# Reading side-chain changes in a minibinder for a mollusc UspA domain protein

The target, a UspA domain-containing protein from Mollusca: MARADASRVVALAIDESEHSDNAFHWYCDHIHKHGDYLLLIHIPESYDFTMASPAVVEQLLKELEERVDNLEKKYRDRLLNKRISGKFRTACGKPGEKIVSIAREEGATLIITGTRGLGKFRRTIMGSVSDYIVHHASVPVLVCRWKQKDDTKS

The starting binder, 69 residues long: RLYIFELPGGDKVLVYQSKKSNRSYFVFFYKDKDGNKDVVFYMYEGRDDFNPDDLEKILKEAKKEAKKQ

Here is the predicted structure of the unmutated complex.
């Protein structure tokens, strides 16, 4: 099904975290409607390139592309397995702003984010992204705060 | 493929293109008004080849995205 024929476009913010995995499955199990088009949005964290040599910049950009490509393939496979129409979009910028703008550009009528609260690792501040989306989106926002036990993925 | 370009005024950009994904990545190294070194990252999808003549336009877009004012 092409996006133009979809009855509803749903944006889902994704990254490599378990929270994105949980949000995707929760969408499939509890939100999904026949005729949905799933817009998967990923805004990668940028590296600090300030002191990087050209060789280091090349290495970092190759690593970044590999991570983005792997994430895209992972979710394309998930869409196929669930028989859900959709596509993957990525861009650079501030995650909250870019998620809202891409969702608007693509005509999404619902935004789902799997942002968790602050964890032990400070590399991502999930709350600030979800806070921005909630305050600036012009469509309903669903914040999926699924908690799972740390030791197993049962 | 990595490319290195020098822009008018001495600014530099490194461009990495992925043929598989049609993604292009840009890292611009430039000096701001106060003479401080600054870096801006940009990416986009949709073209197998970029035109080097577009680099100044892309830099404007990258700075705009970084500021959002």
């Amino acid at each position: 099904m092409a996006r133009a024929d979809a009855s509803r476009v749903v944006a889902l913010a994704i990254d490599e975290s378990e929270h994105s995995d949980n949000a995707f499955h929760w969408y499939c199990d509890h939100i999904h409607k026949h005729g949905d088009y799933l817009l998967l949005i990923h805004i990668p964290e940028s590296y600090d390139f300030t002191m990087a040599s050209p060789a280091v910049v090349e290495q970092l950009l190759k690593e970044l592309e590999e991570r983005v490509d792997n994430l895209e393939k992972k979710y394309r496979d998930r869409l196929l397995n669930k028989r859900i129409s959709g596509k993957f979009r990525t861009a650079c910028g501030k995650p909250g702003e870019k998620i809202v703008s891409i969702a608007r550009e693509e005509g999404a009528t619902l935004i789902i984010t799997g942002t968790r609260g602050l964890g032990k690792f400070r590399r991502t501040i999930m709350g600030s992204v979800s806070d921005y989306i909630v305050h600036h989106a012009s469509v309903p926002v669903l914040v999926c705060r699924w908690k799972q036990k740390d030791d197993t993925k049962s | 493929r990595l490319y290195i370009f020098e822009l008018p005024g001495g600014d530099k950009v490194l461009v990495y293109q992925s043929k598989k994904s049609n993604r292009s990545y840009f890292v611009f190294f430039y000096k701001d008004k106060d003479g401080n070194k600054d870096v801006v990252f940009y990416m986009y999808e949709g073209r197998d080849d970029f035109n080097p003549d577009d680099l100044e336009k892309i830099l404007k877009e990258a700075k705009k995205e970084a500021k959002k004012q």

The site on the target includes a loop from Pro44 to Ala52, a helical stretch from Pro54 to Glu72, and Thr90 to Cys92 at a strand's end. The binder faces it mainly with four strands. All structures and shifts in binding here come from computation, not experiment. Each trial changes binder residues in the current lead, the best design so far.

## Trial 1: Y25W/F41Q

What follows from tryptophan on strand 3 and glutamine on strand 4?

Predicted binding is about level. Trp25 keeps tyrosine's hydrogen bond to target Glu65 and also reaches target Pro44, Val68 and Cys92. Gln41 trades phenylalanine's contact with target Leu61 and Leu64 for a hydrogen bond to the target's Tyr47 backbone. Gains and losses may cancel, and neither change is kept.

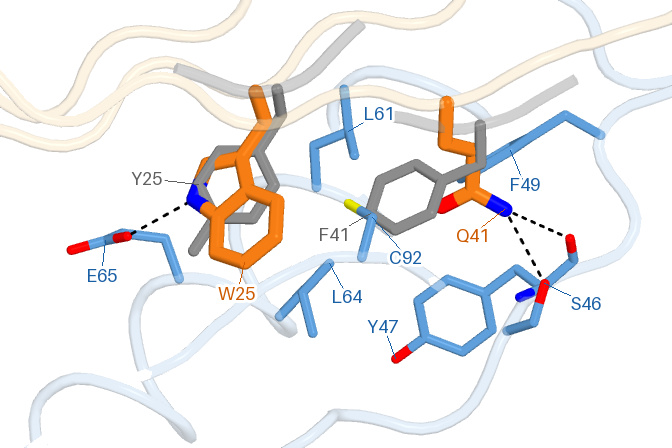
Y25W/F41Q near target Tyr47, Phe49, Leu64 and Glu65, with old side chains gray, new ones orange and target residues blue. Here and below, any dashes link polar atoms that lie close in one sampled model; the text follows the consensus of the predictions, so the two can differ.

## Trial 2: F41L/A66Q

How does Leu41 fare alongside glutamine in the binder's helix?

The score hardly moves. Leu41 still touches target Phe49 and Cys92 but loses Ser46, Leu61 and Leu64, suggesting that the ring's full reach is dispensable. Binder position 66 has no lasting target contact either way.

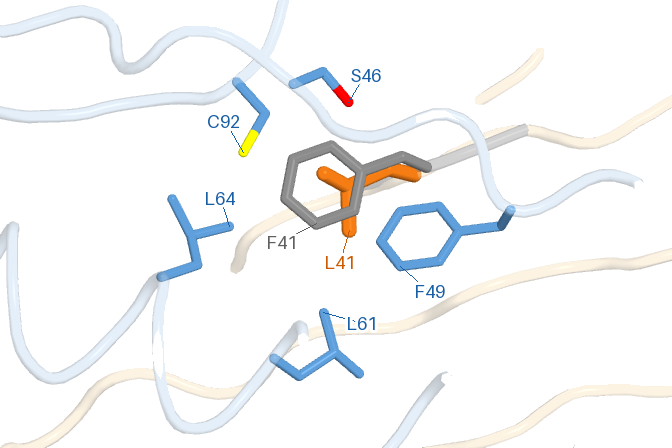
F41L beside target Ser46, Phe49, Leu61, Leu64 and Cys92.

## Trial 3: R23N/A66K

What happens with asparagine on strand 3 and lysine in the helix?

The predicted loss is large. Arg23 forms salt bridges with target Glu65, Asp69 and Glu72, which neutral asparagine cannot make. However, the variant cannot be placed reliably on the target, so the cause is uncertain.

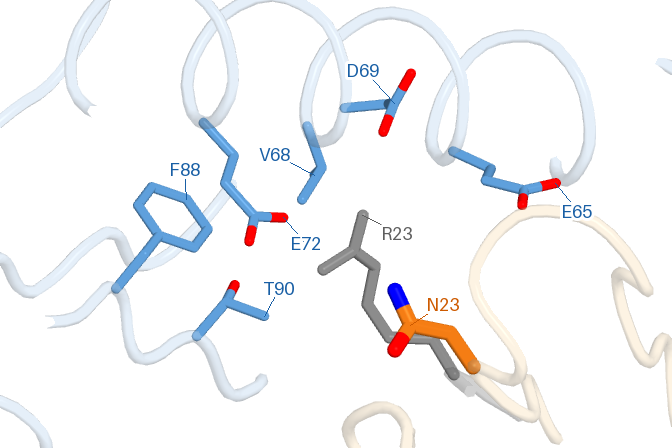
R23N with target Glu65, Val68, Asp69 and Glu72.

## Trial 4: L14F/F29Q

What comes of adding a ring on strand 2 and removing one on strand 3?

This design is expected to be a stronger binder and becomes the current lead. Phe14, like leucine, rests on target Pro54 and Val57. Gln29 exchanges packing against target Phe49 and Val57 for hydrogen bonds to the backbone of Phe49 and Ala52. Broader nonpolar cover and a polar partner for the loop could both contribute.

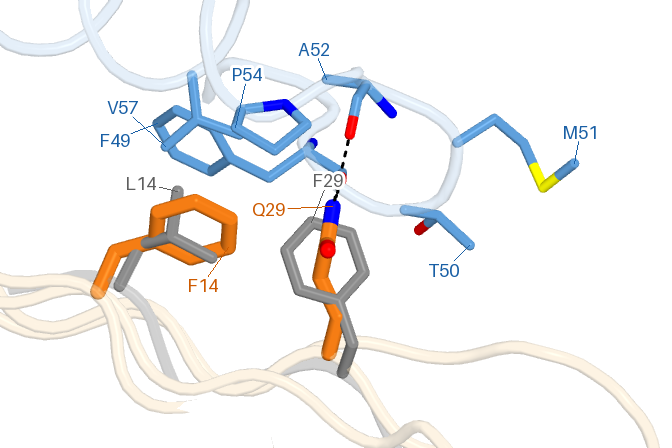
L14F/F29Q near target Phe49, Ala52, Pro54 and Val57.

## Trial 5: Y25W/K37P/V39S

How does Trp25 do with proline and serine on strand 4?

The result is a predicted gain, and all three changes carry forward. Trp25 again extends to target Pro44, Val68 and Cys92. Pro37 touches target Met51, as lysine did. Ser39 preserves valine's contact with target Phe49 and Thr50, while its hydroxyl allows hydrogen bonds to Thr50's backbone and side chain. The credit cannot be divided.

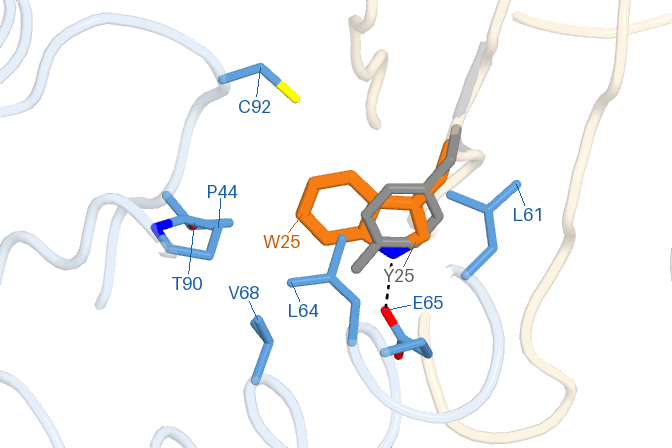
Y25W among target Pro44, Leu64, Glu65, Val68 and Cys92.

## Trial 6: R23T/F41M

What do threonine at 23 and methionine at 41 do?

Expected binding stays about the same, and the current lead stands. Thr23 gives up arginine's salt bridges, while flexible Met41 loses target Leu61 and picks up Ser46. Binder Met43 gains contact with target Ala91 and Cys92. Either such contacts compensate, or the salt bridges matter less than trial 3 suggests.

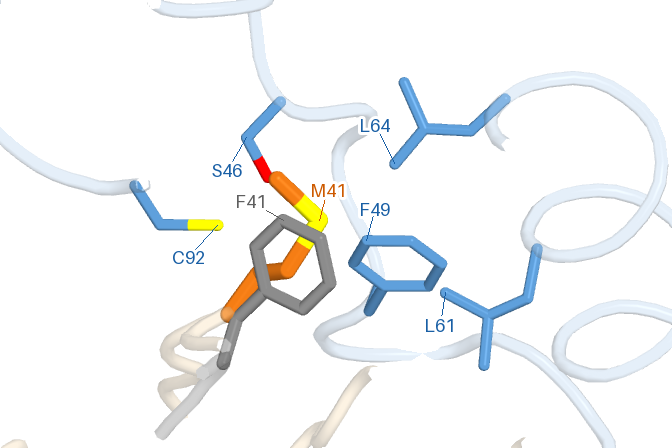
F41M beside target Ser46, Phe49, Leu61 and Leu64.

## Trial 7: L2Y/S39T

What is the effect of tyrosine on strand 1 and threonine at 39?

The pair is inferior by the score. Tyr2 keeps leucine's contact with target Glu58 and adds hydrogen bonds to the target's Pro54 and Glu58 backbone. Thr39 loses serine's hydrogen bonds to target Thr50, perhaps because its extra methyl group turns the hydroxyl away.

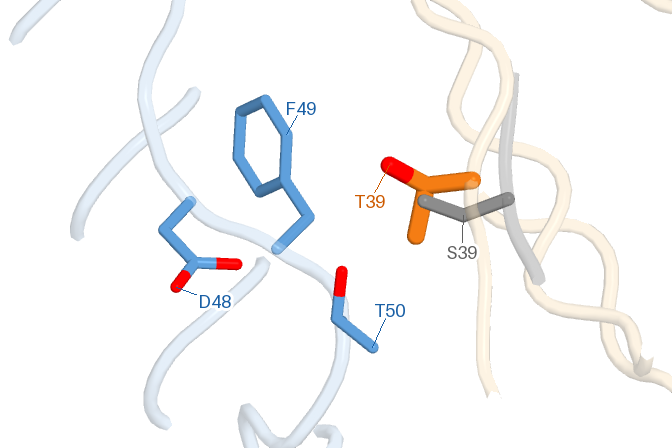
S39T next to target Asp48, Phe49 and Thr50.

## Trial 8: F14M/F41Y

How do methionine and tyrosine serve in place of two phenylalanines?

A weaker binder is expected. Met14 still meets target Pro54 and Val57, though without a flat ring. Tyr41 hydrogen-bonds to the target's Glu45 backbone but leaves Leu61 and Leu64, and binder Trp25 loses target Pro44. Either substitution could be responsible.

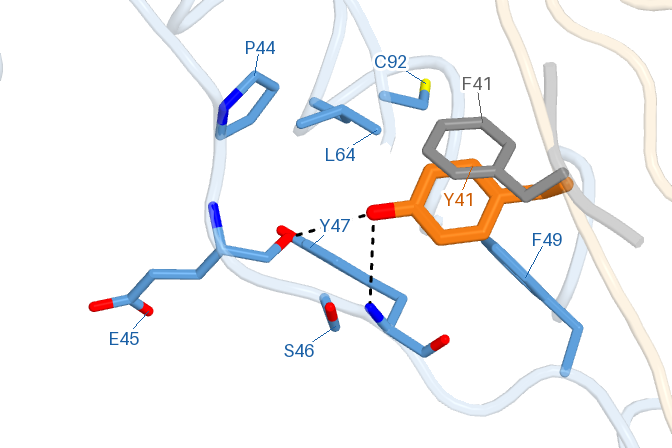
F41Y near target Pro44, Glu45, Phe49 and Leu64.

## Trial 9: F41A/Y42W

What if position 41 shrinks while its neighbor grows?

No clear difference is predicted, so nothing is kept. Ala41 retains only target Phe49, and Trp42, like tyrosine, just grazes target Cys92. A new salt bridge from binder Glu45 to target Arg89 may offset the lost packing.

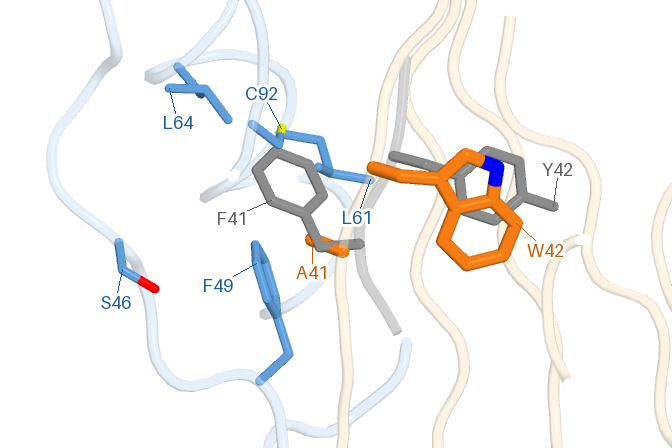
F41A/Y42W near target Phe49, Leu61, Leu64 and Cys92.

## Trial 10: D38A/F41L

How does Leu41 fare with alanine at 38 on the same strand?

Here the prediction is a loss. Leu41 drops target Leu61, while position 38 only brushes target Thr50 before and after. Since Leu41 is tolerated in trial 2, suspicion falls on removing Asp38, although the background differs and the contacts offer no clear explanation.

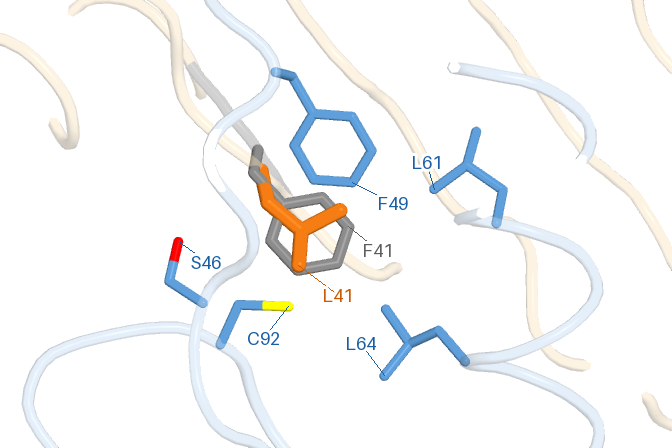
F41L with target Phe49, Leu61, Leu64 and Cys92.

## Trial 11: L2T/F14N

What do small polar residues do on strands 1 and 2?

They are expected to make a weaker binder. Thr2 adds a hydrogen bond to target Glu58, but Asn14 loses target Pro54 and holds only Val57. An amide is probably poor cover for this nonpolar patch.

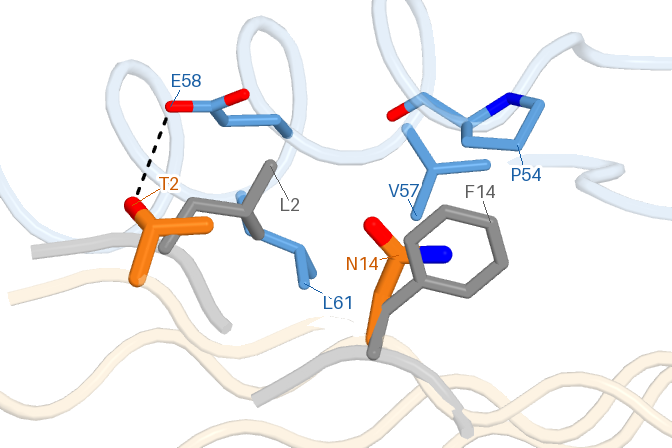
L2T/F14N facing target Pro54, Val57, Glu58 and Leu61.

## Trial 12: Y16L/Q29N/Y42M

What follows from leucine on strand 2, asparagine at 29 and methionine at 42?

By the score, this variant is inferior. Leu16 keeps target Leu61 and Lys62 but lacks tyrosine's contact with Glu65. Asn29, shorter than glutamine, bonds to the target's Phe49 backbone but misses Ala52. Met42 remains marginal at target Cys92. Reduced reach at 16 or 29 is a plausible cause.

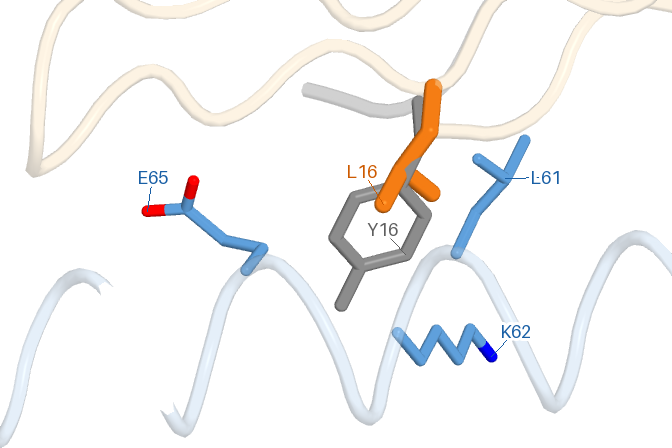
Y16L against target Leu61, Lys62 and Glu65.

## Trial 13: L2R/Y16E

How do charges at positions 2 and 16 affect the design?

They bring a large predicted loss. Arg2 scarcely meets target Glu58, and Glu16 touches target Leu61 and Lys62 but loses Glu65. Neither forms a salt bridge despite an opposite charge nearby, so the binder seems to surrender packing for little return.

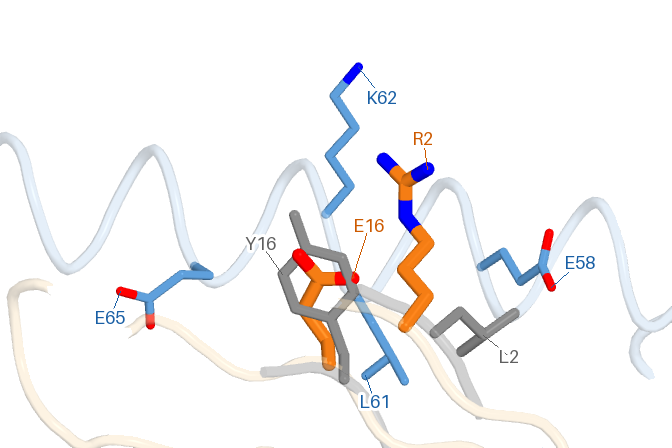
L2R/Y16E near target Glu58, Leu61, Lys62 and Glu65.

## Trial 14: I4V/D38I

What happens with valine on strand 1 and isoleucine at 38?

A much weaker binder is expected. Val4 loses isoleucine's faint touch on target Pro54, and Ile38 is as peripheral to target Thr50 as aspartate was. These contacts do not account for so large a drop.

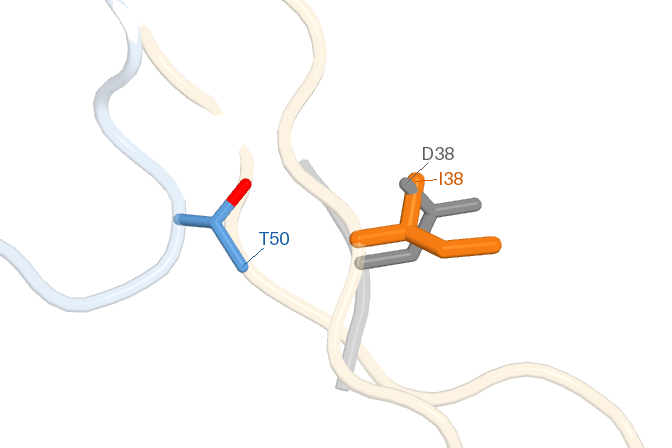
D38I beside target Thr50.

## Trial 15: F41Q/E61K

How does Gln41 do alongside a charge reversal in the binder's helix?

The design is superior by the score and becomes the current lead. Gln41 leaves target Leu61, Leu64 and Cys92 and hydrogen-bonds to the backbone of target Glu45 and Tyr47. Binder Trp25 now covers target Leu61. Binder position 61 has no persistent contact either way, though lysine might suit the acidic site from a distance. Given trial 1, Gln41 cannot take sole credit.

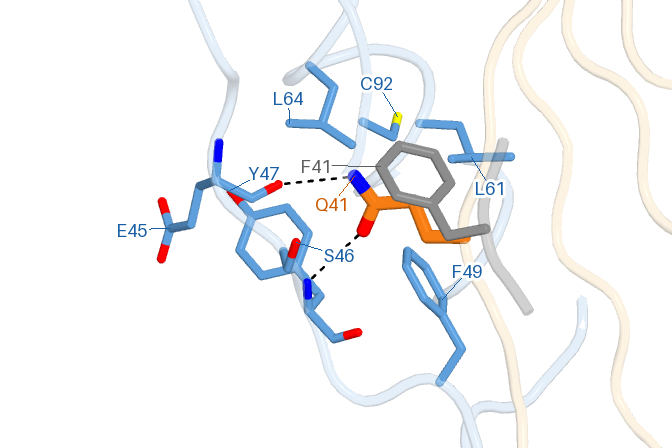
F41Q near target Glu45, Tyr47, Phe49 and Leu61.

## Trial 16: Q29R/D38A/M43L

What comes of arginine at 29, with alanine and leucine on strand 4?

Predicted binding falls sharply. Arg29 retains glutamine's backbone hydrogen bonds, Ala38 stays peripheral, and Leu43 adds target Cys92 to methionine's contact with Thr90. Binder Ser39, however, loses hydrogen bonds to target Thr50. Crowding by arginine or the removal of Asp38 could be involved.

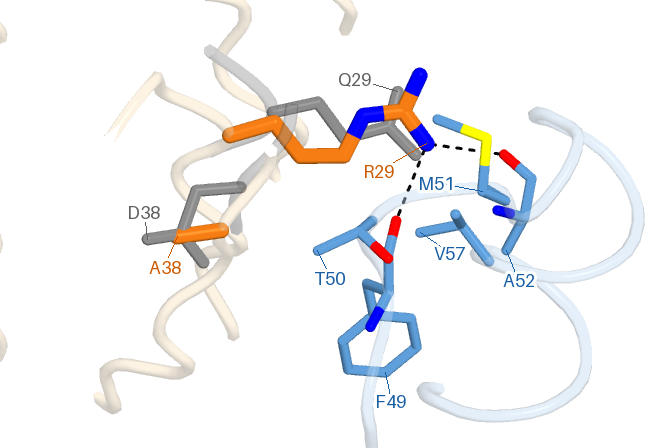
Q29R/D38A near target Phe49, Thr50, Met51 and Ala52.

## Trial 17: R23H/Q29T/M43R

What if arginine moves from 23 to 43, with threonine at 29?

The outcome is a predicted loss. Arg43 forms a salt bridge with target Glu65 and a hydrogen bond to Thr90, but His23 loses arginine's salt bridges. Thr29 touches target Phe49 without glutamine's backbone hydrogen bonds. The new links apparently fall short of replacing the old.

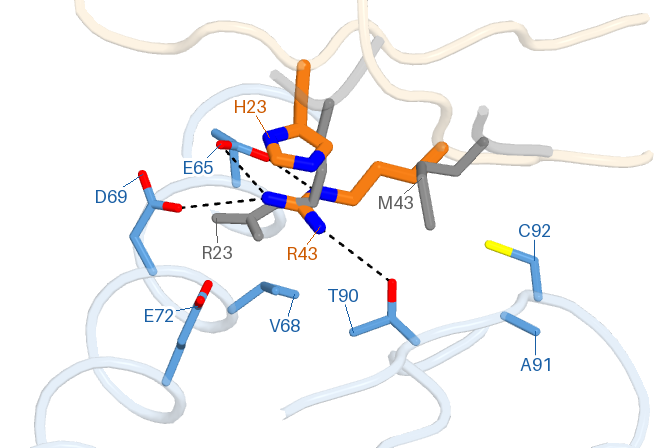
R23H/M43R near target Glu65, Asp69, Glu72 and Thr90.

## Trial 18: Y42M/M43H

How do methionine and histidine fare toward the end of strand 4?

This pair is far inferior by the score. Met42 stays marginal, while His43 adds hydrogen bonds to the backbone of target Thr90 and Cys92. Meanwhile, binder Gln41 loses its bond to target Glu45, and binder Trp25 loses target Leu61. Accommodating histidine may disturb these neighbors.

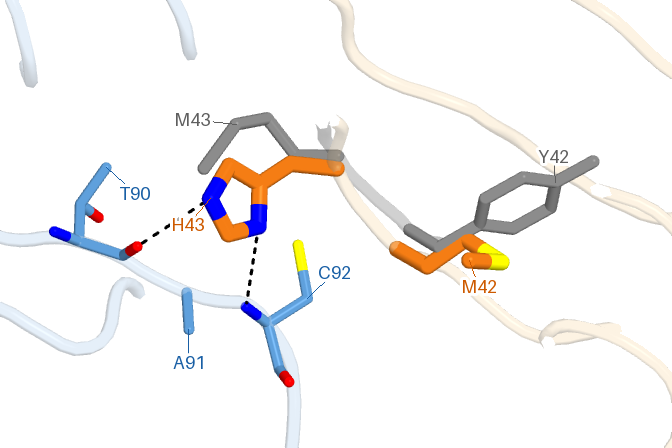
Y42M/M43H beside target Thr90, Ala91 and Cys92.

## Trial 19: S21E/R23K/D38E

What is the effect of glutamates at 21 and 38, with lysine at 23?

The design is expected to be a much weaker binder. Glu21, in a binder loop, replaces serine's hydrogen bond to target Glu65 with a negative charge near target Asp69 and Glu72, where repulsion is likely. Lys23 keeps a salt bridge only to Glu72, and Glu38 remains peripheral.

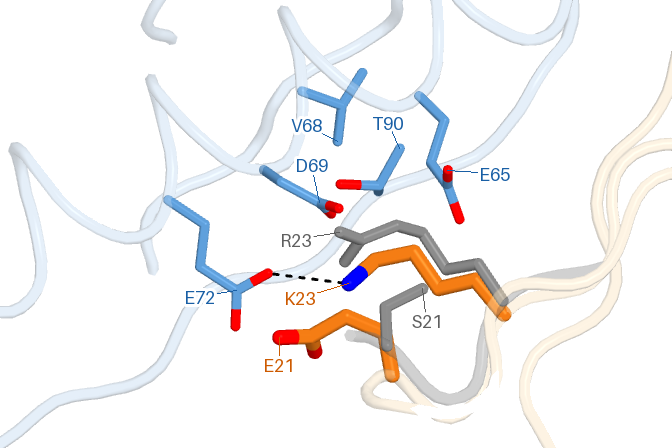
S21E/R23K facing target Glu65, Asp69 and Glu72.

## What the predictions favor

The best design comes from trial 15 and carries L14F/Y25W/F29Q/K37P/V39S/F41Q/E61K. It has a confidently modelled interface and is expected to be a far stronger binder than the start.

Its sequence: RLYIFELPGGDKVFVYQSKKSNRSWFVFQYKDKDGNPDSVQYMYEGRDDFNPDDLEKILKKAKKEAKKQ

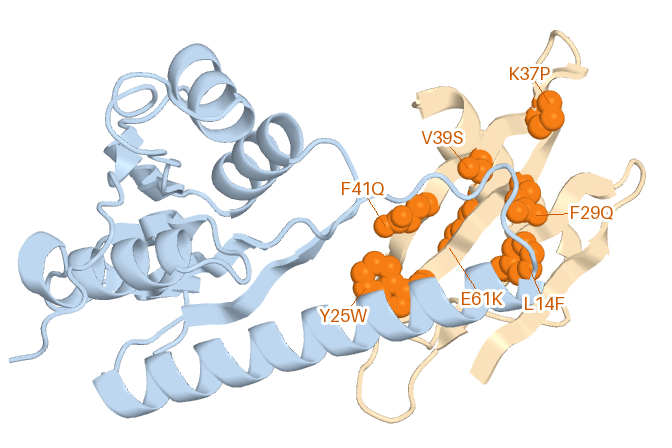
The final complex, with the target pale blue, the binder pale orange and side chains that differ from the start as orange spheres.

Because changes come in groups, individual preferences are inferences. Along the target's helix, the predictions favor aromatic and nonpolar cover: binder Phe14 over Pro54 and Val57, Tyr16 over Leu61 and Lys62, and Trp25 across Leu61, Leu64 and Val68. Binder Leu2 and Val27 complete this surface.

At the target's Glu45 to Ala52 loop, they favor neutral polar side chains that reach its backbone: binder Gln29, Ser39 and Gln41. Position 41 tolerates several types, whereas every design replacing Gln29 or Ser39 loses ground. The target's acidic Glu65, Asp69 and Glu72 suit binder Ser21 and Arg23, although threonine at 23 is tolerated in one pairing.

The predictions argue against negative charge at binder positions 16 and 21, a small polar residue at 14, and replacing Met43 beside target Thr90. Replacing binder Asp38 also accompanies a loss every time, for reasons its contacts do not reveal. Above all, avoid adding a hydrogen bond at the expense of neighboring contacts.